Side-chain changes in a minibinder against Rickettsia akari nucleoid-associated protein A1C_06705

The target, nucleoid-associated protein A1C_06705, has the sequence: MVNFNQFLKQAQSMQKKMQEAQEQMANARYTGKAGGGLVEIIITGKGEVAKISIDESLLKSEEKEMLEDLIKVAFNDAKQKCDEDSQNSLSGALNGMSLPPGFKMPF

The starting design, a 66-residue minibinder, has the sequence: SARALRLFLAALWAAFARFMGDVYEFLVRNPGSGPTPEEVEKVRELAVSSARAARSIYEDLAREDS

A model of the two together, with the target as the first chain:
């Protein structure tokens, strides 16, 4: 209580860090690629697909199996980037804060 | 998953709001305990804005599930 101003500054800093983490997660986009870029998939920080880009060379019936494989690879690439970046952004924004009892990072 | 991280962040906002709210209630019940009226008001603002932030995330998640 003797240094309430420092307590208040720490509380304001914590709130700012939480706001920054939330904004980074909300604004983030992740591009997954497969086949050297023949298939690209963009997902949002919420995990929603924002864009699918498929090279015209894959729009033939004989390429169906390859296209399906590349879509899976591109999506999983984007998802992995999303999972890694979300963990890093949250960890970085919270930078050594003591979490309340019962709170654990979901990773 | 991104959903799990969003739920964690919402819970953290809620816990922060509860903590600051408890601090605010203590300060209101103990006038003259040291903090200025301006500092007491800032504590209230932190509690309210943090509660609003938690609610916003929960409401967004509920909308996305429907």
């Amino acid at each position: 209580m003797v240094n309430f101003n420092q307590f208040l500054k720490q509380a304001q800093s914590m709130q700012k860090k939480m706001q920054e983490a939330q904004e980074q997660m909300a604004n983030a986009r992740y591009t997954g690629k497969a086949g050297g870029g023949l298939v690209e998939i963009i997902i949002t920080g919420k995990g929603e697909v924002a864009k699918i880009s498929i090279d015209e060379s894959l729009l033939k019936s004989e390429e169906k199996e390859m296209l399906e494989d590349l879509i899976k690879v591109a999506f999983n690439d984007a998802k992995q980037k999303c999972d890694e970046d979300s963990q890093n952004s949250l960890s970085g924004a919270l930078n050594g804060m003591s979490l309340p009892p019962g709170f654990k990072m979901p990773f | 998953s991104a959903r799990a991280l969003r739920l964690f962040l919402a819970a953290l906002w809620a816990a922060f709001a509860r903590f600051m709210g408890d601090v605010y209630e203590f300060l209101v019940r103990n006038p003259g305990s040291g903090p200025t009226p301006e500092e007491v008001e800032k504590v209230r603002e932190l509690a309210v804005s943090s509660a609003r932030a938690a609610r916003s995330i929960y409401e967004d998640l509920a909308r996305e599930d429907s």

The site follows a target helix from F4 to M25, where hydrophobic side chains lie among glutamines. It also includes K46 in a loop, a helical stretch around S86 and L90, and a tail rich in proline and phenylalanine. Binder helix 1 reaches across all these parts, while helix 2 and the connecting loop lie along the target between F4 and Q22.

All structures here are computer models, and every effect on binding is predicted from them, not measured. Each trial modifies the reference, the best design so far, and is compared with it.

1. L5Y/A11D, in helix 1, is predicted to be harmless but no improvement, so the starting design remains the reference. Binder Y5 keeps the leucine's contacts with target S86, P106 and F107, reaches L90 and hydrogen-bonds to Q87. Binder D11 rests against target F103, which the alanine only grazes. The added contacts bring no net predicted gain, though the separate effects of the two changes are unknown.

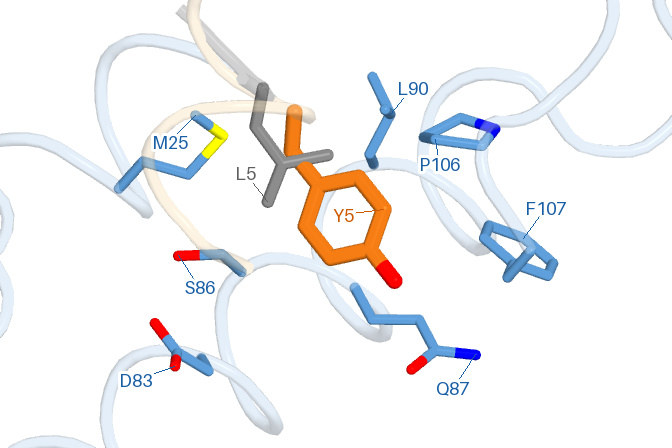
Binder change L5Y, with the old side chain in gray, the new one in orange, and target residues including S86, Q87, L90, P106 and F107 in blue. Here and below, any dashes link polar atoms that lie close in one sampled model; the discussion ignores those that don't recur across predictions.

2. P35A, in the loop between the binder helices, is computed to be neutral and is not kept. Proline and alanine both touch target F4, so the proline ring appears dispensable in this setting.

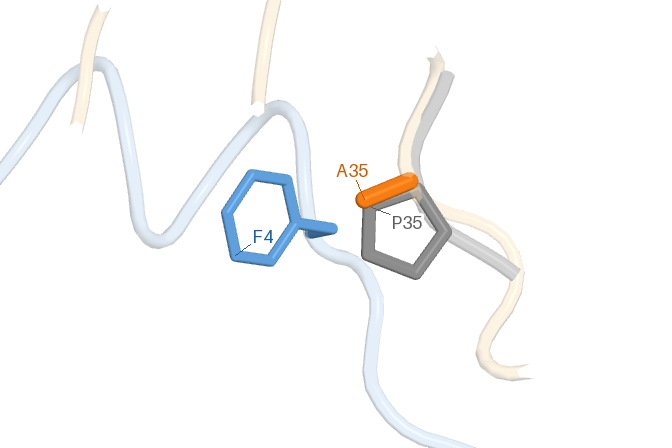
Binder change P35A beside target F4.

3. E39I, in helix 2, gives a better predicted binder, which becomes the reference. The glutamate lies against target F4 and L8, whereas the isoleucine touches only L8, and binder V43 also loses contact with F4. A likely reason for the gain is that a nonpolar side chain suits this oily patch better than a carboxylate, which is costly to withdraw from water.

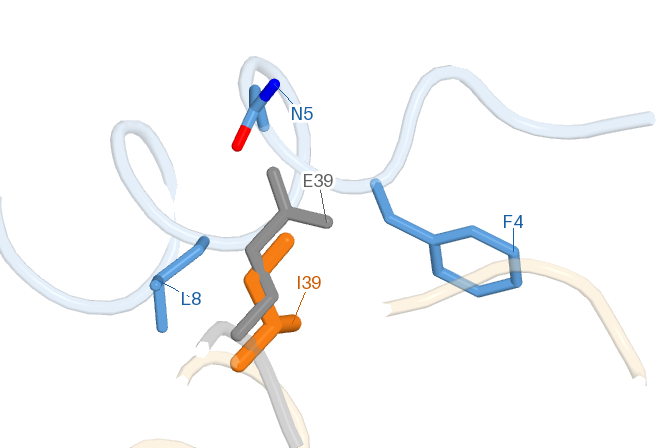
Binder change E39I with target F4, N5 and L8.

4. P35A, now made in the design carrying I39, is computed to be unfavorable, and the proline stays. Either residue again touches target F4, so the local contact does not explain the difference from trial 2. Possibly the loop's stiffness matters more once binder positions 39 and 43 no longer help to hold F4.

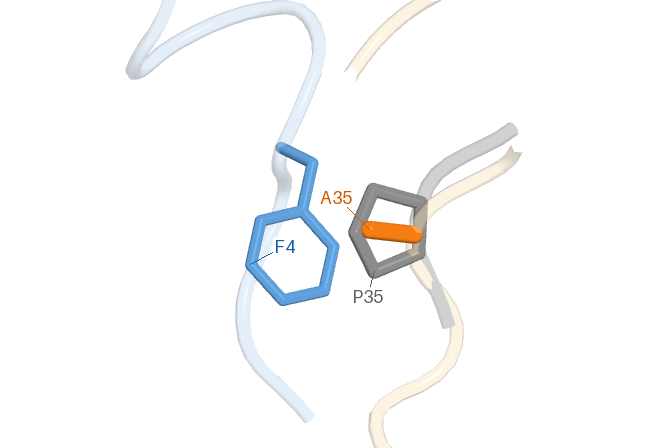
Binder change P35A and nearby target F4.

5. K42Y, in helix 2, leaves predicted binding about the same and is not adopted. Like the lysine, the tyrosine lies against target L8, and it adds a hydrogen bond to Q12. Meanwhile binder L46, a turn away, loses its contacts with target A11, Q12 and Q15, which may cancel the benefit.

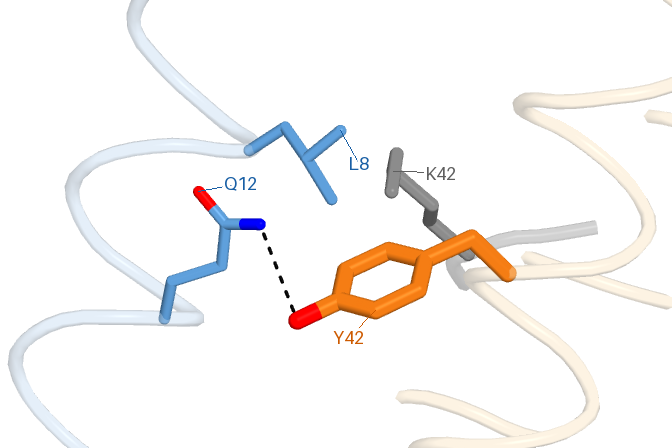
Binder change K42Y with target L8 and Q12.

6. S49Y, further along helix 2, is computed to make little difference, and the reference stands. The serine hydrogen-bonds to target Q15; the longer tyrosine leans on Q15 and bonds to Q19 instead. Binder S50 also loses its hydrogen bond to Q15, so the change seems to trade one polar arrangement for another of similar worth.

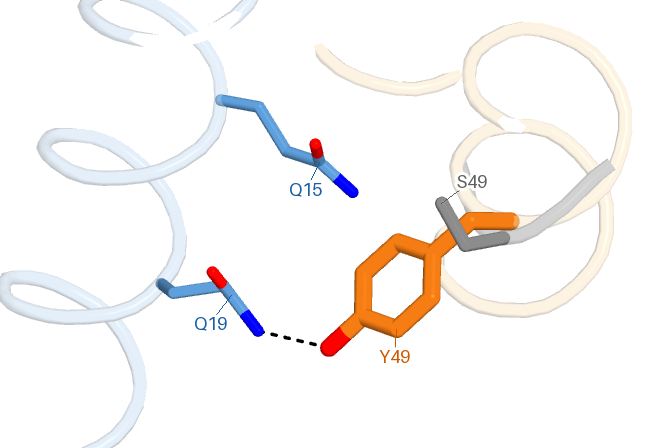
Binder change S49Y with target Q15 and Q19.

7. S1N, at the binder's amino terminus, is predicted to be harmful and is dropped. Both residues make only glancing contact with target D83, which offers no explanation. Elsewhere, binder R6 parts from target K46 and binder F8 exchanges target L94 for L99, hinting that helix 1 sits differently.

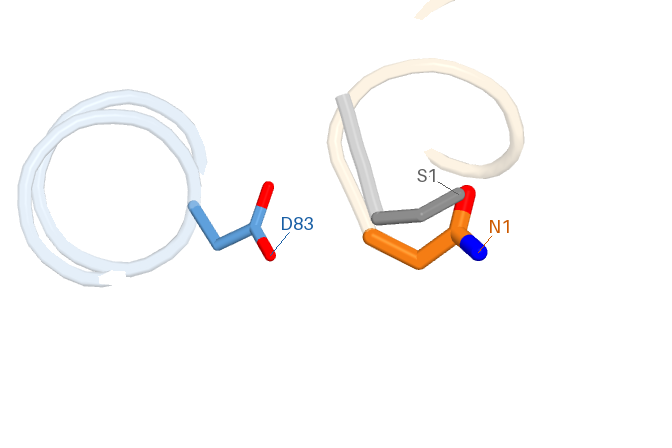
Binder change S1N near target D83.

8. F8Y, in helix 1, yields a poorer predicted binder, so the phenylalanine is retained. In the reference its ring sits among target L90, L94 and F107. The tyrosine keeps L90 but otherwise lies along target F103 to P106, hydrogen-bonding to the backbone of K104 and M105. The hydroxyl's need for a polar partner plausibly disrupts a hydrophobic cluster worth more than the new bonds.

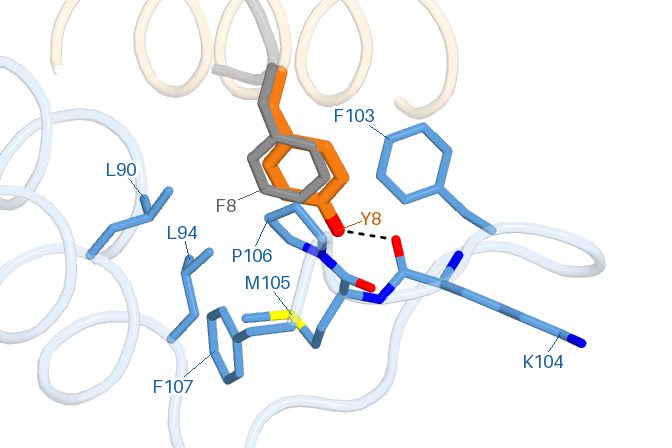
Binder change F8Y with target L90, L94 and F103 through F107.

9. I57H, in helix 2, is computed to be unfavorable and is set aside. Both side chains touch target Q22, so that contact does not account for the result. Histidine is more polar and differently shaped and may fit less well, and at a distance binder F8 loses target L94 and F107.

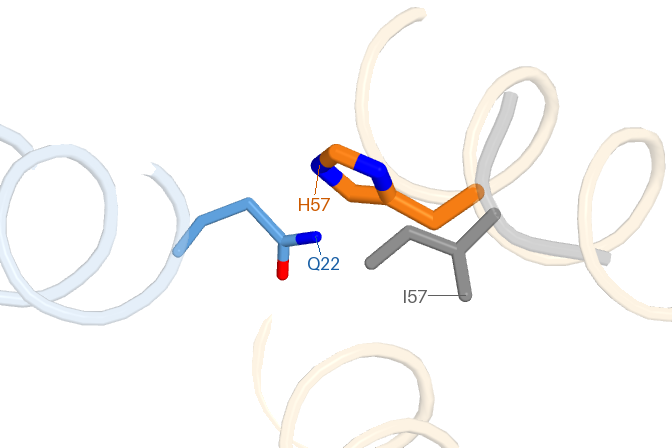
Binder change I57H beside target Q22.

10. L5A, in helix 1, is predicted to be slightly helpful and joins E39I in the reference. The leucine touches target S86 and Q87, and the alanine keeps S86. Binder L12 gains target M14, while binder E64 loses a salt bridge to target K46. Alanine favors helices and may sit more easily against this partly polar surface, but the contacts give no clear cause for the small gain.

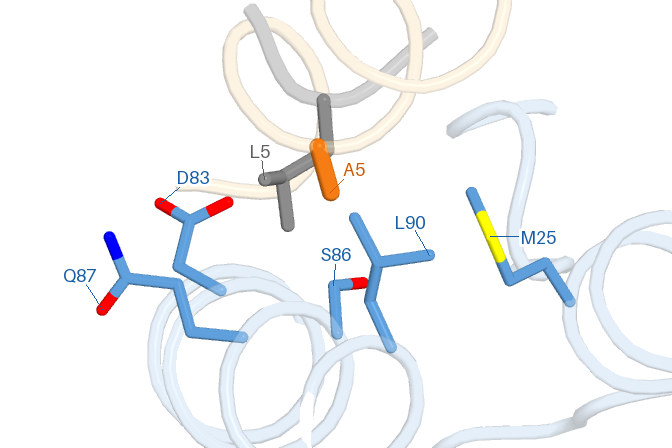
Binder change L5A with target M25, D83, S86, Q87 and L90.

11. W13F/V23I, both in helix 1, is computed to be favorable, and the pair is carried into the reference. Binder F13 keeps the tryptophan's contacts with target M18 and Q19, gives up Q15, and touches Q22 without the former hydrogen bond. Binder I23, like the valine, meets target F7. Nearby, binder L9 gains target M18 and A21, and binder L12 gains target M97. The smaller ring may let the helix settle closer, or the larger isoleucine may cover F7 better; neither change can be credited alone.

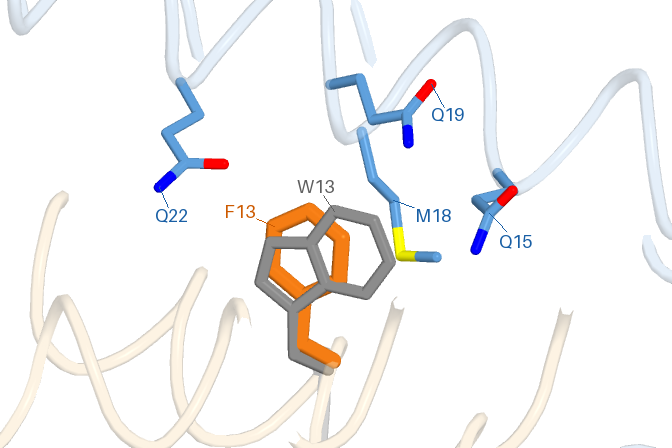
Binder change W13F with target Q15, M18, Q19 and Q22.

12. R55V, in helix 2, is predicted to be harmless, with no advantage to carry forward. Neither arginine nor valine makes lasting contact with the target, which probably explains why removing the charge matters so little.

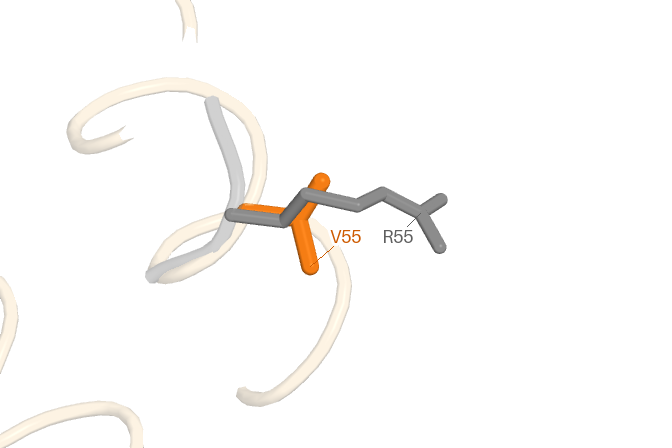
Binder change R55V, with no target residue near enough to be drawn.

13. With F19A, in helix 1, the design is a poorer predicted binder, and the reference is unchanged. The phenylalanine spans target F7 in the helix and P100, G102 and F103 in the tail, whereas alanine reaches only F103. Binder M20 also loses target A11. The large ring appears to fill a space between two parts of the target that a methyl group cannot bridge.

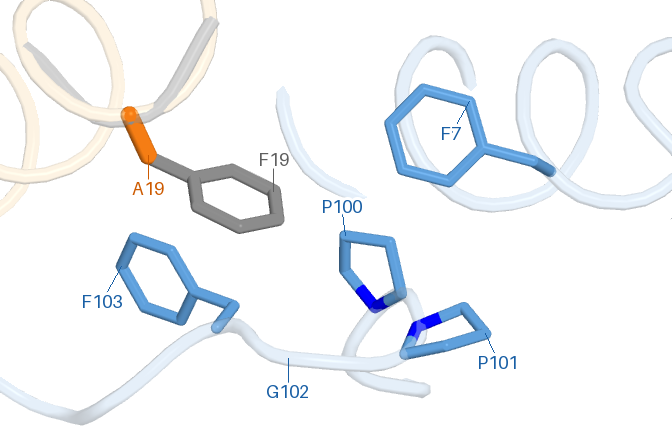
Binder change F19A with target F7 and P100 through F103.

14. F16L, a turn earlier in helix 1, is computed to be about neutral and is not kept. The leucine preserves the ring's contacts with target Q15, M18 and F103 but loses A11 and M14. Binder L12 also sheds some contacts. A smaller hydrophobic side chain seems sufficient here, perhaps because it still links the target's helix and tail.

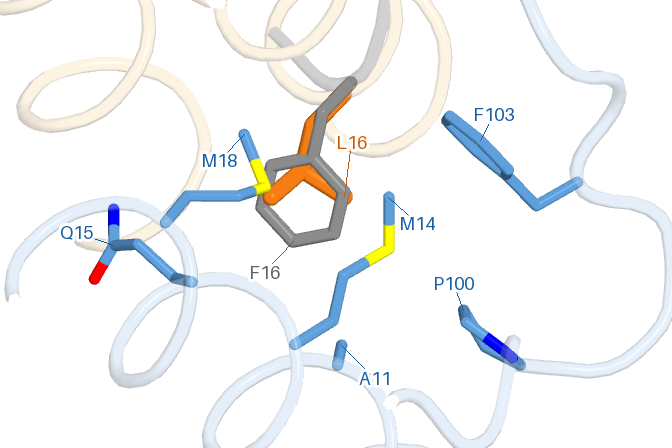
Binder change F16L with target A11, M14, Q15, M18 and F103.

15. A5F, in helix 1, is predicted to be harmful, so the alanine remains. In the current reference it touches target S86 and L90; the phenylalanine keeps L90 but leaves S86 for M25 and S89. The backbone of binder A2 loses its hydrogen bond to target D83, and binder I57 loses target Q22. The ring may displace the start of the helix. Size alone is an incomplete explanation, since tyrosine is tolerated in trial 1, although there it bonds to target Q87, accompanies A11D and is compared with leucine.

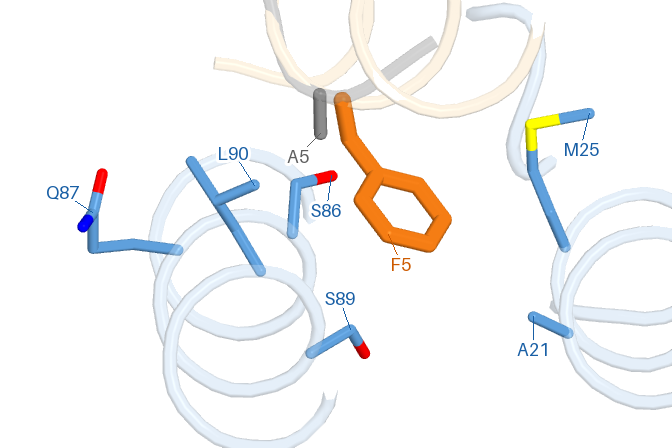
Binder change A5F with target residues including M25, S86, S89 and L90.

The best design overall comes from trial 11 and carries L5A/W13F/V23I/E39I. It is a far better predicted binder than the starting design, and its interface is modelled with confidence.

Its sequence is: SARAARLFLAALFAAFARFMGDIYEFLVRNPGSGPTPEIVEKVRELAVSSARAARSIYEDLAREDS

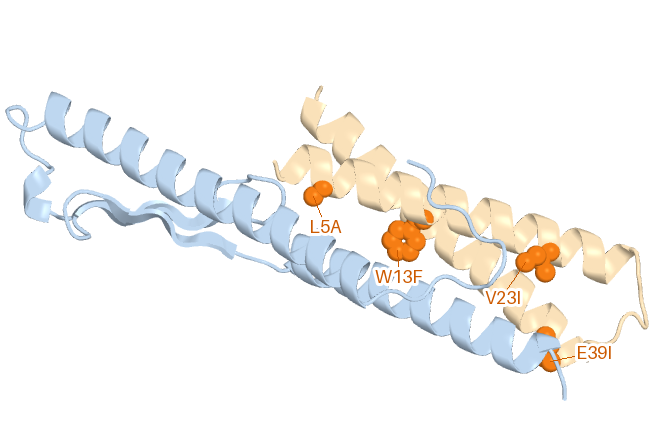
The whole final complex, with the target in pale blue, the binder in pale orange and the side chains that differ from the start as orange spheres.

Against this target, the predictions favor a hydrophobic face on helix 1 that engages both the target's helices and its tail. Binder position 8 does better with phenylalanine than tyrosine among target L90, L94 and F107, and position 19 does better with phenylalanine than alanine between target F7 and F103. Position 16 accepts phenylalanine or leucine. Binder F13, near target M18, and binder I23, on target F7, are favored as a pair. Binder L9 and L12 complete this face in the model but are untested.

On helix 2, the predictions favor isoleucine over glutamate at position 39, beside target L8, and over histidine at position 57, beside target Q22. Binder S49 and S50 supply hydrogen bonds to target Q15. At the binder's edges, serine is preferred to asparagine at position 1, alanine has a slight advantage at position 5, and proline is the safer choice at position 35.

The predictions argue against a charge at position 39, a hydroxyl on the ring at position 8, loss of bulk at position 19 and phenylalanine at position 5. They also give no reason to add hydrogen bonds for their own sake: every tyrosine introduced forms a new bond to the target, yet none of those designs is a better predicted binder.